User: The target is the bacterial peptidoglycan-associated lipoprotein Pal: MLATMIHFDYDKAILRGGDAAVLDQKVAILQANPGLRIRISGHCDERGSDEYNLALGNRRATAAKQYLVSHGIDAGRVETVSYGEERPLDPGHNEDAWSKNRRDEFDILAGGDALKQP

The starting minibinder is: QRPLSKSELKEFGNMIMAAMAKIEKAELKGPVSDEDIKEIIKEMFRGSKDPRSLLNYALKVFKFRPDLQRLFKEAYEEVQ

Predicted starting complex, target first:
Amino acid sequence: MLATMIHFDYDKAILRGGDAAVLDQKVAILQANPGLRIRISGHCDERGSDEYNLALGNRRATAAKQYLVSHGIDAGRVETVSYGEERPLDPGHNEDAWSKNRRDEFDILAGGDALKQP
Amino acid sequence: QRPLSKSELKEFGNMIMAAMAKIEKAELKGPVSDEDIKEIIKEMFRGSKDPRSLLNYALKVFKFRPDLQRLFKEAYEEVQ
Repeated sequence: MLATMIHFDYDKAILRGGDAAVLDQKVAILQANPGLRIRISGHCDERGSDEYNLALGNRRATAAKQYLVSHGIDAGRVETVSYGEERPLDPGHNEDAWSKNRRDEFDILAGGDALKQP
Repeated sequence: QRPLSKSELKEFGNMIMAAMAKIEKAELKGPVSDEDIKEIIKEMFRGSKDPRSLLNYALKVFKFRPDLQRLFKEAYEEVQ
């Protein structure tokens, strides 16, 4: 639930229709666990350039953070980082791999012991 | 096509990303025409100290997007 990823279309950082449901579950968990802090990591597929993809990954992570903050989560509880294309989930050179790589990952930084269900 | 400095790579990457973000924001309001997209890209070029190098970099960024390559080329030509 908390670690469920979201994915993006090629060259996009706009949240897709199903992403709201995924992020709403994270809002509920964060609200039920006031000590919980997370990091959102933005990722890209290999197409493009290093600097462009660093910026794109940052936009993807920020879009998810802005969603959480707009739904009542304190900004200080959510960190963002971009890895651009440097950490592929699937290193293949095809759409199956690329669709998996265009993603945000969610990691616990603190307060993850004995999470309360919302 | 000269090698770009580290600061130029960062600046150009950010400029292209800012243009794409504006295009994406416009798309949230409804279908966006090629002319609307080109106006956003033209604004990017008008703000550049070296629009030719920026164009060459953008064409490399969008190697797999011939639709965007065309729009970037057209926007560049229209502001010269």

Expert: Every structure and binding effect here is a computed prediction, not a measurement.

User: What does V61A do to the binder? V61 rests against Pal's Y52.

Expert: This mutant scores far below the start and has no reliable placement on Pal. Alanine is probably too short to cover the tyrosine ring.

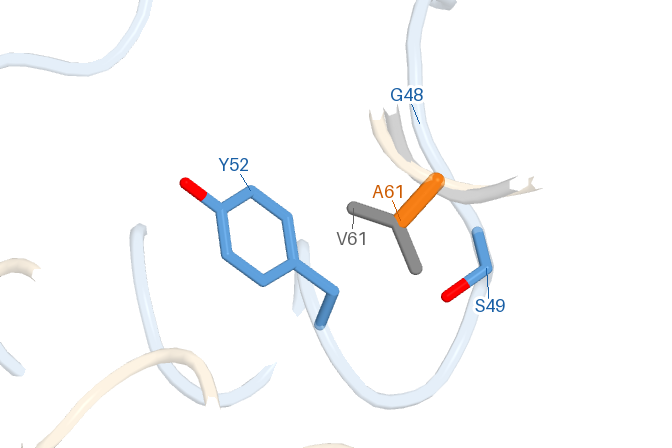
V61A is overlaid on the earlier pose, with the old side chain gray, the new one orange and Pal's G48, S49 and Y52 blue. Only one of the repeated predictions is pictured each time, with dashes for its possible hydrogen bonds; the text goes by what most predictions agree on, which may be fewer bonds.

User: What about K6P, at a helix 1 position with no lasting target contact?

Expert: It ranks far lower, and its binding mode is uncertain. Contacts don't explain this, though proline may disturb the helix.

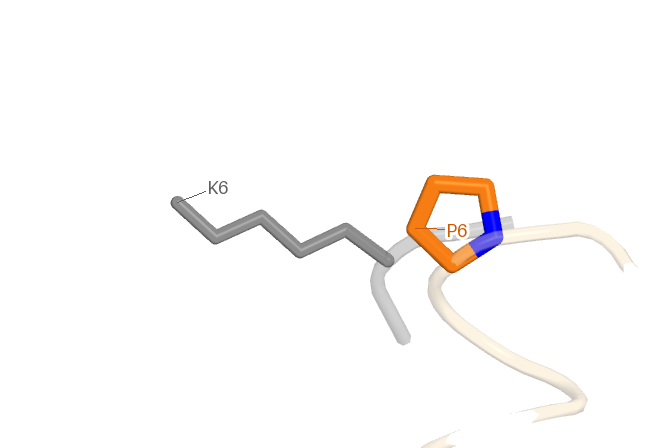
K6P is shown with no Pal residue close enough to draw.

User: G13 in helix 1 grazes Pal's Y52. How does G13L fare?

Expert: It is predicted to bind much worse, with no dependable pose. Leucine may not fit where the helix passes the target.

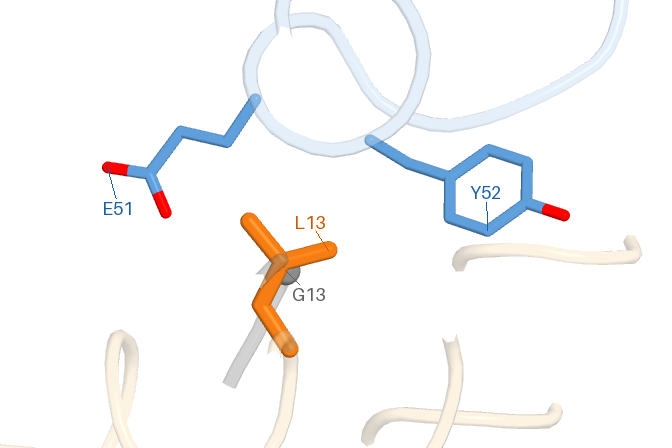
G13L is shown with Pal's E51 and Y52.

User: And A21F, where helix 1 meets Pal's R59?

Expert: It scores above the start and becomes the parent sequence for further changes. F21 keeps the contact with Pal's R59 and adds A13 and I14. The extra nonpolar packing seems to outweigh losing the salt bridge from binder E24 to that arginine.

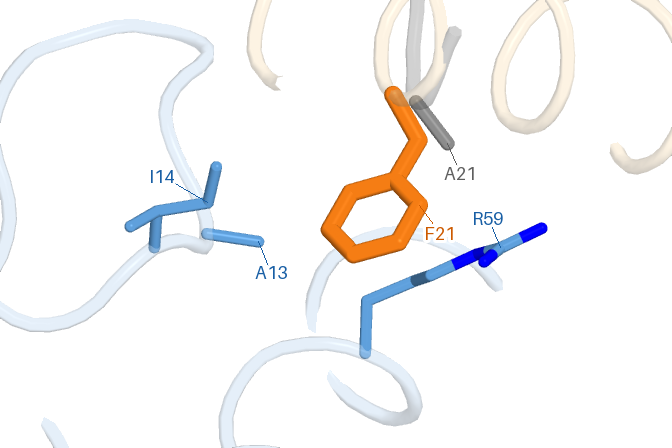
A21F is shown with Pal's A13, I14 and R59.

User: L9 in helix 1 only brushes Pal's E51. What happens with L9R?

Expert: The mutant ranks higher, so L9R joins A21F in the parent sequence. R9 lies against Pal's E51 and forms a salt bridge, while binder Y57 gains a hydrogen bond to the same glutamate. Pairing opposite charges likely helps.

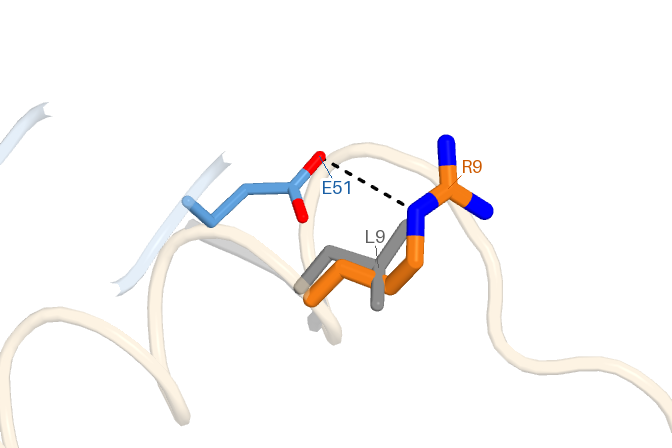
L9R is shown with Pal's E51.

User: What about E24I? This helix 1 glutamate contacts Pal's K12, A13 and I14, hydrogen bonding to the backbone of the latter two.

Expert: Predicted binding is far worse, and no clear pose emerges. Isoleucine's side chain cannot form those hydrogen bonds, which probably anchor the binder to this loop.

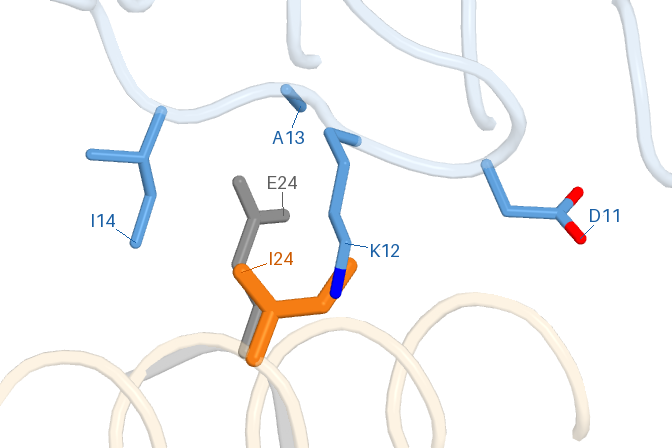
E24I is overlaid on the earlier pose beside Pal's D11, K12, A13 and I14.

User: How does R9Q compare, replacing the arginine paired with Pal's E51?

Expert: It scores far below the parent sequence and cannot be placed with confidence. Glutamine is polar but neutral, so together with the leucine result this suggests that positive charge matters here.

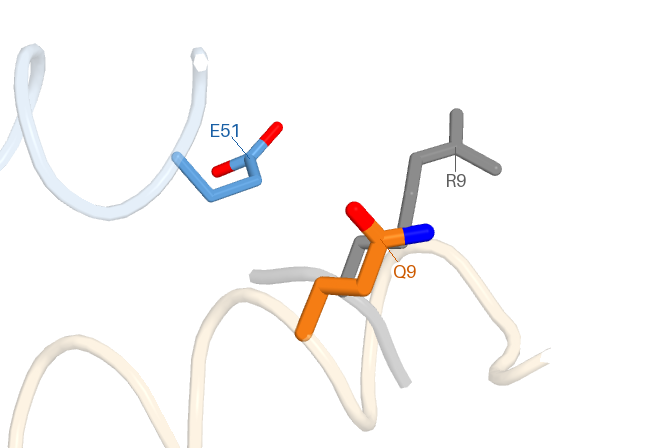
R9Q is shown with Pal's E51.

User: E27 in helix 1 forms a salt bridge with Pal's K12. What does E27D do?

Expert: This change ranks much lower, leaving the pose uncertain. Aspartate keeps the charge but is one carbon shorter, so it may not reach the lysine.

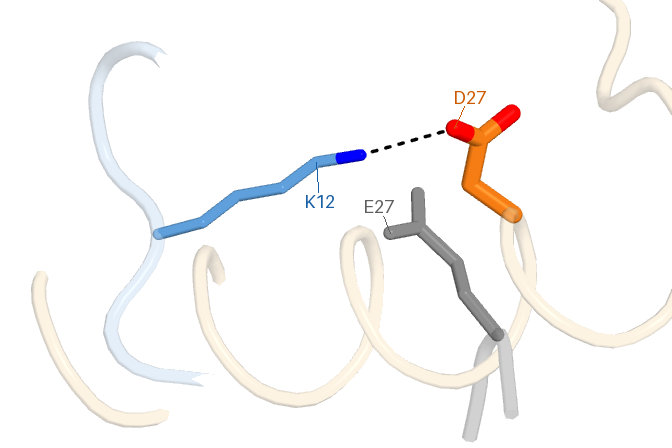
E27D is shown with Pal's K12.

User: And M17I? M17 in helix 1 sits against Pal's Y52, A55, L56 and R59.

Expert: It is predicted to bind far worse. I17 retains those contacts except R59, and binder M20 loses touch with Pal's D11. A shorter, branched side chain seems a poor substitute for methionine's flexible reach.

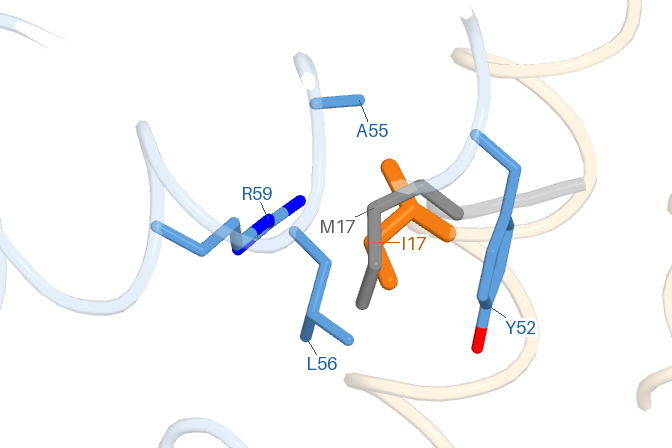
M17I is shown with Pal's Y52, A55, L56 and R59.

User: L68 in helix 4 just reaches Pal's D11. How about L68V?

Expert: The mutant ranks far below the parent sequence, with no trustworthy placement. So slight a contact hardly explains that; valine may weaken the binder's own helix or core.

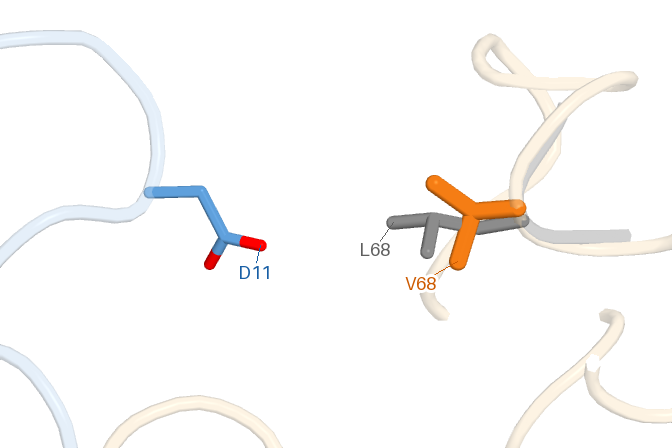
L68V is shown with Pal's D11.

User: What comes of K25M, where helix 1 lightly touches Pal's I14?

Expert: It scores far below the parent sequence. M25 does settle against Pal's I14, but binder M20 loses its contact with Pal's D11. These shifts don't readily account for so large a drop.

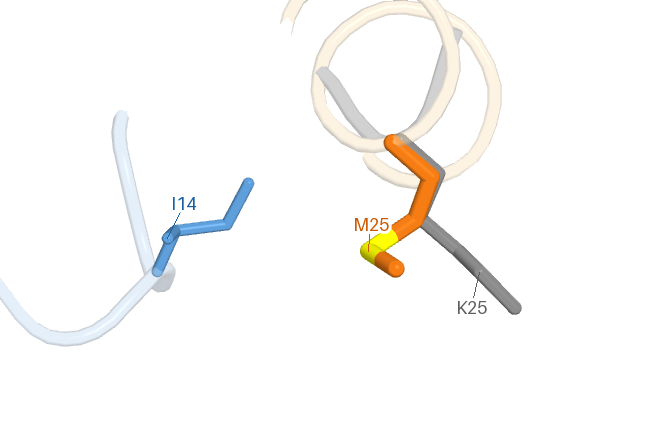
K25M is shown with Pal's I14.

User: N14 in helix 1 skims Pal's A55. What about N14E?

Expert: This mutant is predicted to bind better and becomes the parent sequence, retaining L9R+A21F. E14 still only skims that alanine, so contacts leave the gain unexplained.

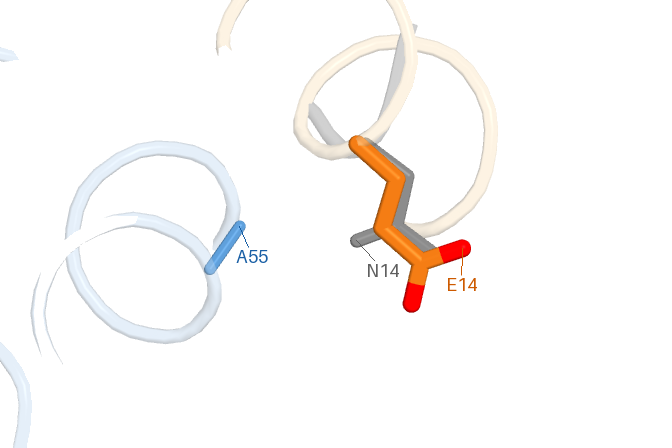
N14E is shown with Pal's A55.

User: And R65E? This loop arginine leans on Pal's Y10 and forms a salt bridge with its D11.

Expert: It ranks lower. E65 still meets the tyrosine, but the salt bridge goes, as do the contacts of binder M20 and F64 with Pal's D11 and R47, respectively. Repulsion between the two acidic side chains is a likely cause.

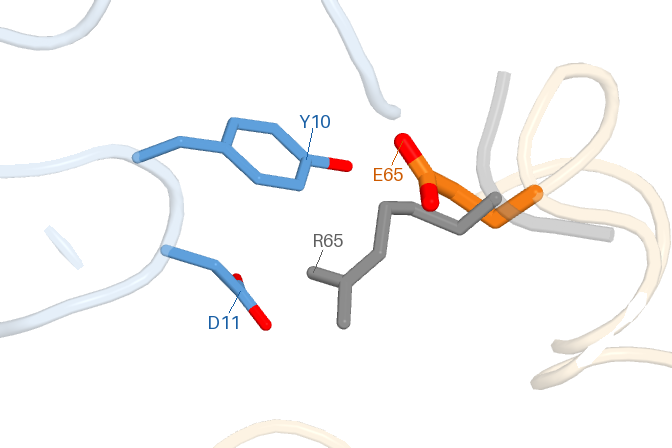
R65E is shown with Pal's Y10 and D11.

User: F21 covers Pal's A13, I14 and R59. How does F21Q do?

Expert: Binding is predicted to be much worse. Q21 keeps only the arginine contact, while binder M20 loses Pal's D11 and binder K25 loses the packing it now has on Pal's I14. Like alanine, glutamine probably offers too little nonpolar surface.

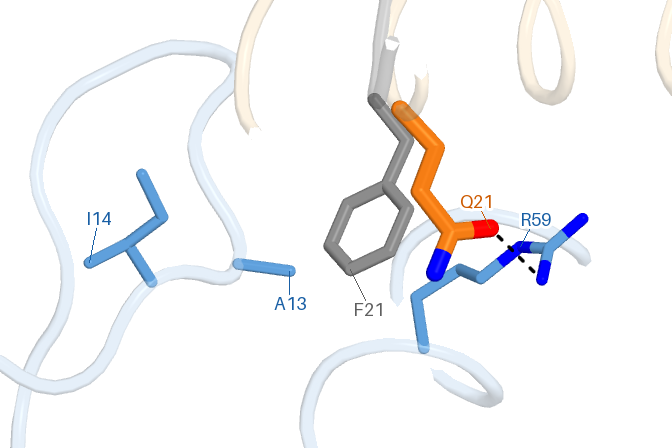
F21Q is shown with Pal's A13, I14 and R59.

User: What about F62M, in the binder loop that rests on Pal's Y52?

Expert: It scores below the parent sequence. M62 makes no consistent target contact, suggesting that a flat, rigid ring fits better here.

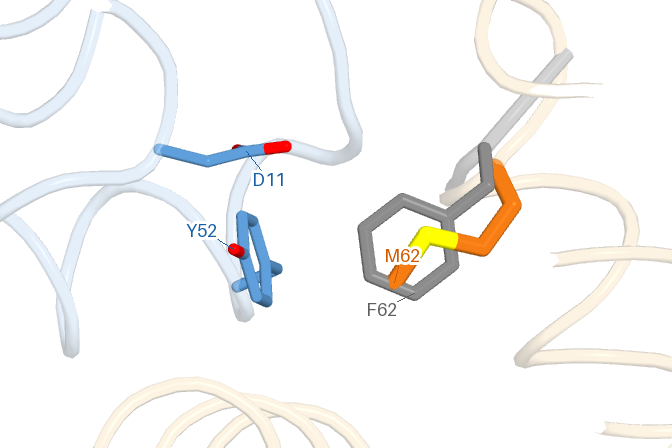
F62M is shown with Pal's D11 and Y52.

User: And F62Y, at that same contact with Pal's Y52?

Expert: That mutant ranks far lower than the parent sequence, and its pose is unresolved. A ring alone is apparently not enough, as the added hydroxyl may be crowded or buried without a partner.

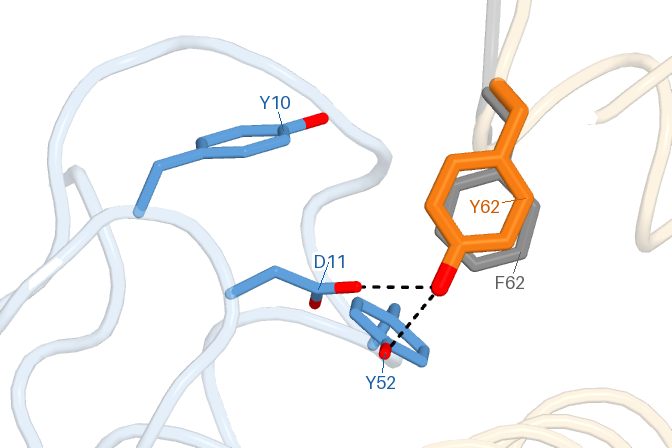
F62Y is shown with Pal's Y10, D11 and Y52.

User: What does M17D do where methionine spans Pal's Y52, A55, L56 and R59?

Expert: It is predicted to bind far worse, with no convincing placement. Aspartate is short and would put a charge on a largely nonpolar patch. With the isoleucine result, this suggests the site favors both reach and hydrophobicity.

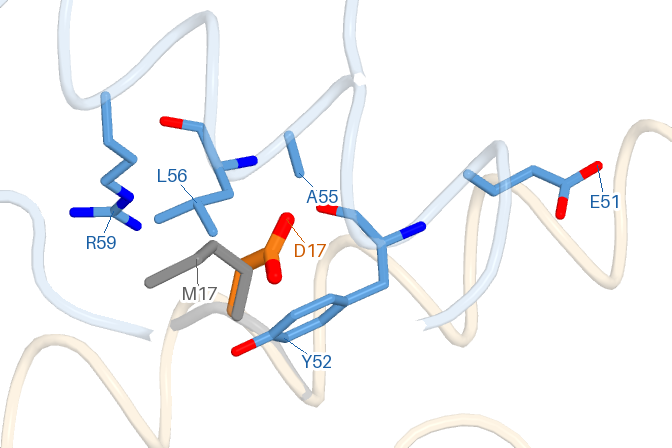
M17D is overlaid on the earlier pose beside Pal's E51, Y52, A55, L56 and R59.

User: Which design is best overall?

Expert: L9R+N14E+A21F ranks far higher than the start, and its interface is predicted with confidence. Its sequence is: QRPLSKSERKEFGEMIMAAMFKIEKAELKGPVSDEDIKEIIKEMFRGSKDPRSLLNYALKVFKFRPDLQRLFKEAYEEVQ

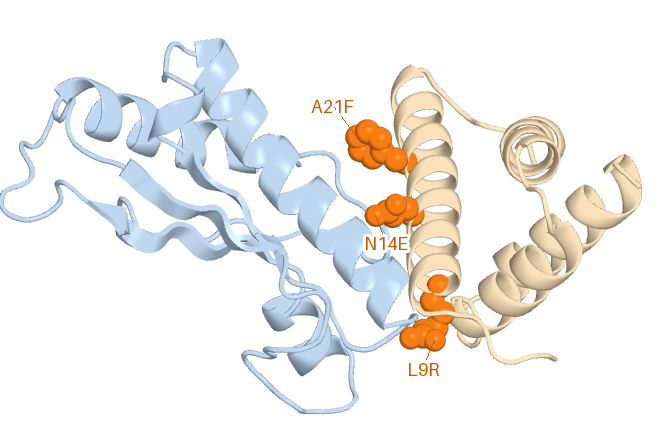
The final complex shows Pal in pale blue and the binder in pale orange, with the side chains changed by L9R+N14E+A21F as orange spheres.

User: What does Pal want from a binder?

Expert: The predictions favor closely fitted nonpolar side chains around Pal's Y52, supplied by binder I16, a flexible M17, V61 and F62, with tiny G13 alongside. They also favor a large hydrophobic residue at binder position 21, spanning Pal's A13, I14 and R59.

Around these patches they favor complementary charges, with binder R9, E27 and R65 facing Pal's E51, K12 and D11, respectively. Binder E24 hydrogen bonds to the backbone of Pal's A13 and I14, and binder Y57 to Pal's S49 and E51. Glutamate is preferred to asparagine at binder position 14, for no evident reason.

On the binder, the predictions argue against shortening residues 17, 27 or 61, removing or reversing charges at 9, 24 or 65, and adding bulk at 13 or a hydroxyl at 62. They also disfavor K6P, K25M and L68V, so positions with little target contact are not necessarily free to change.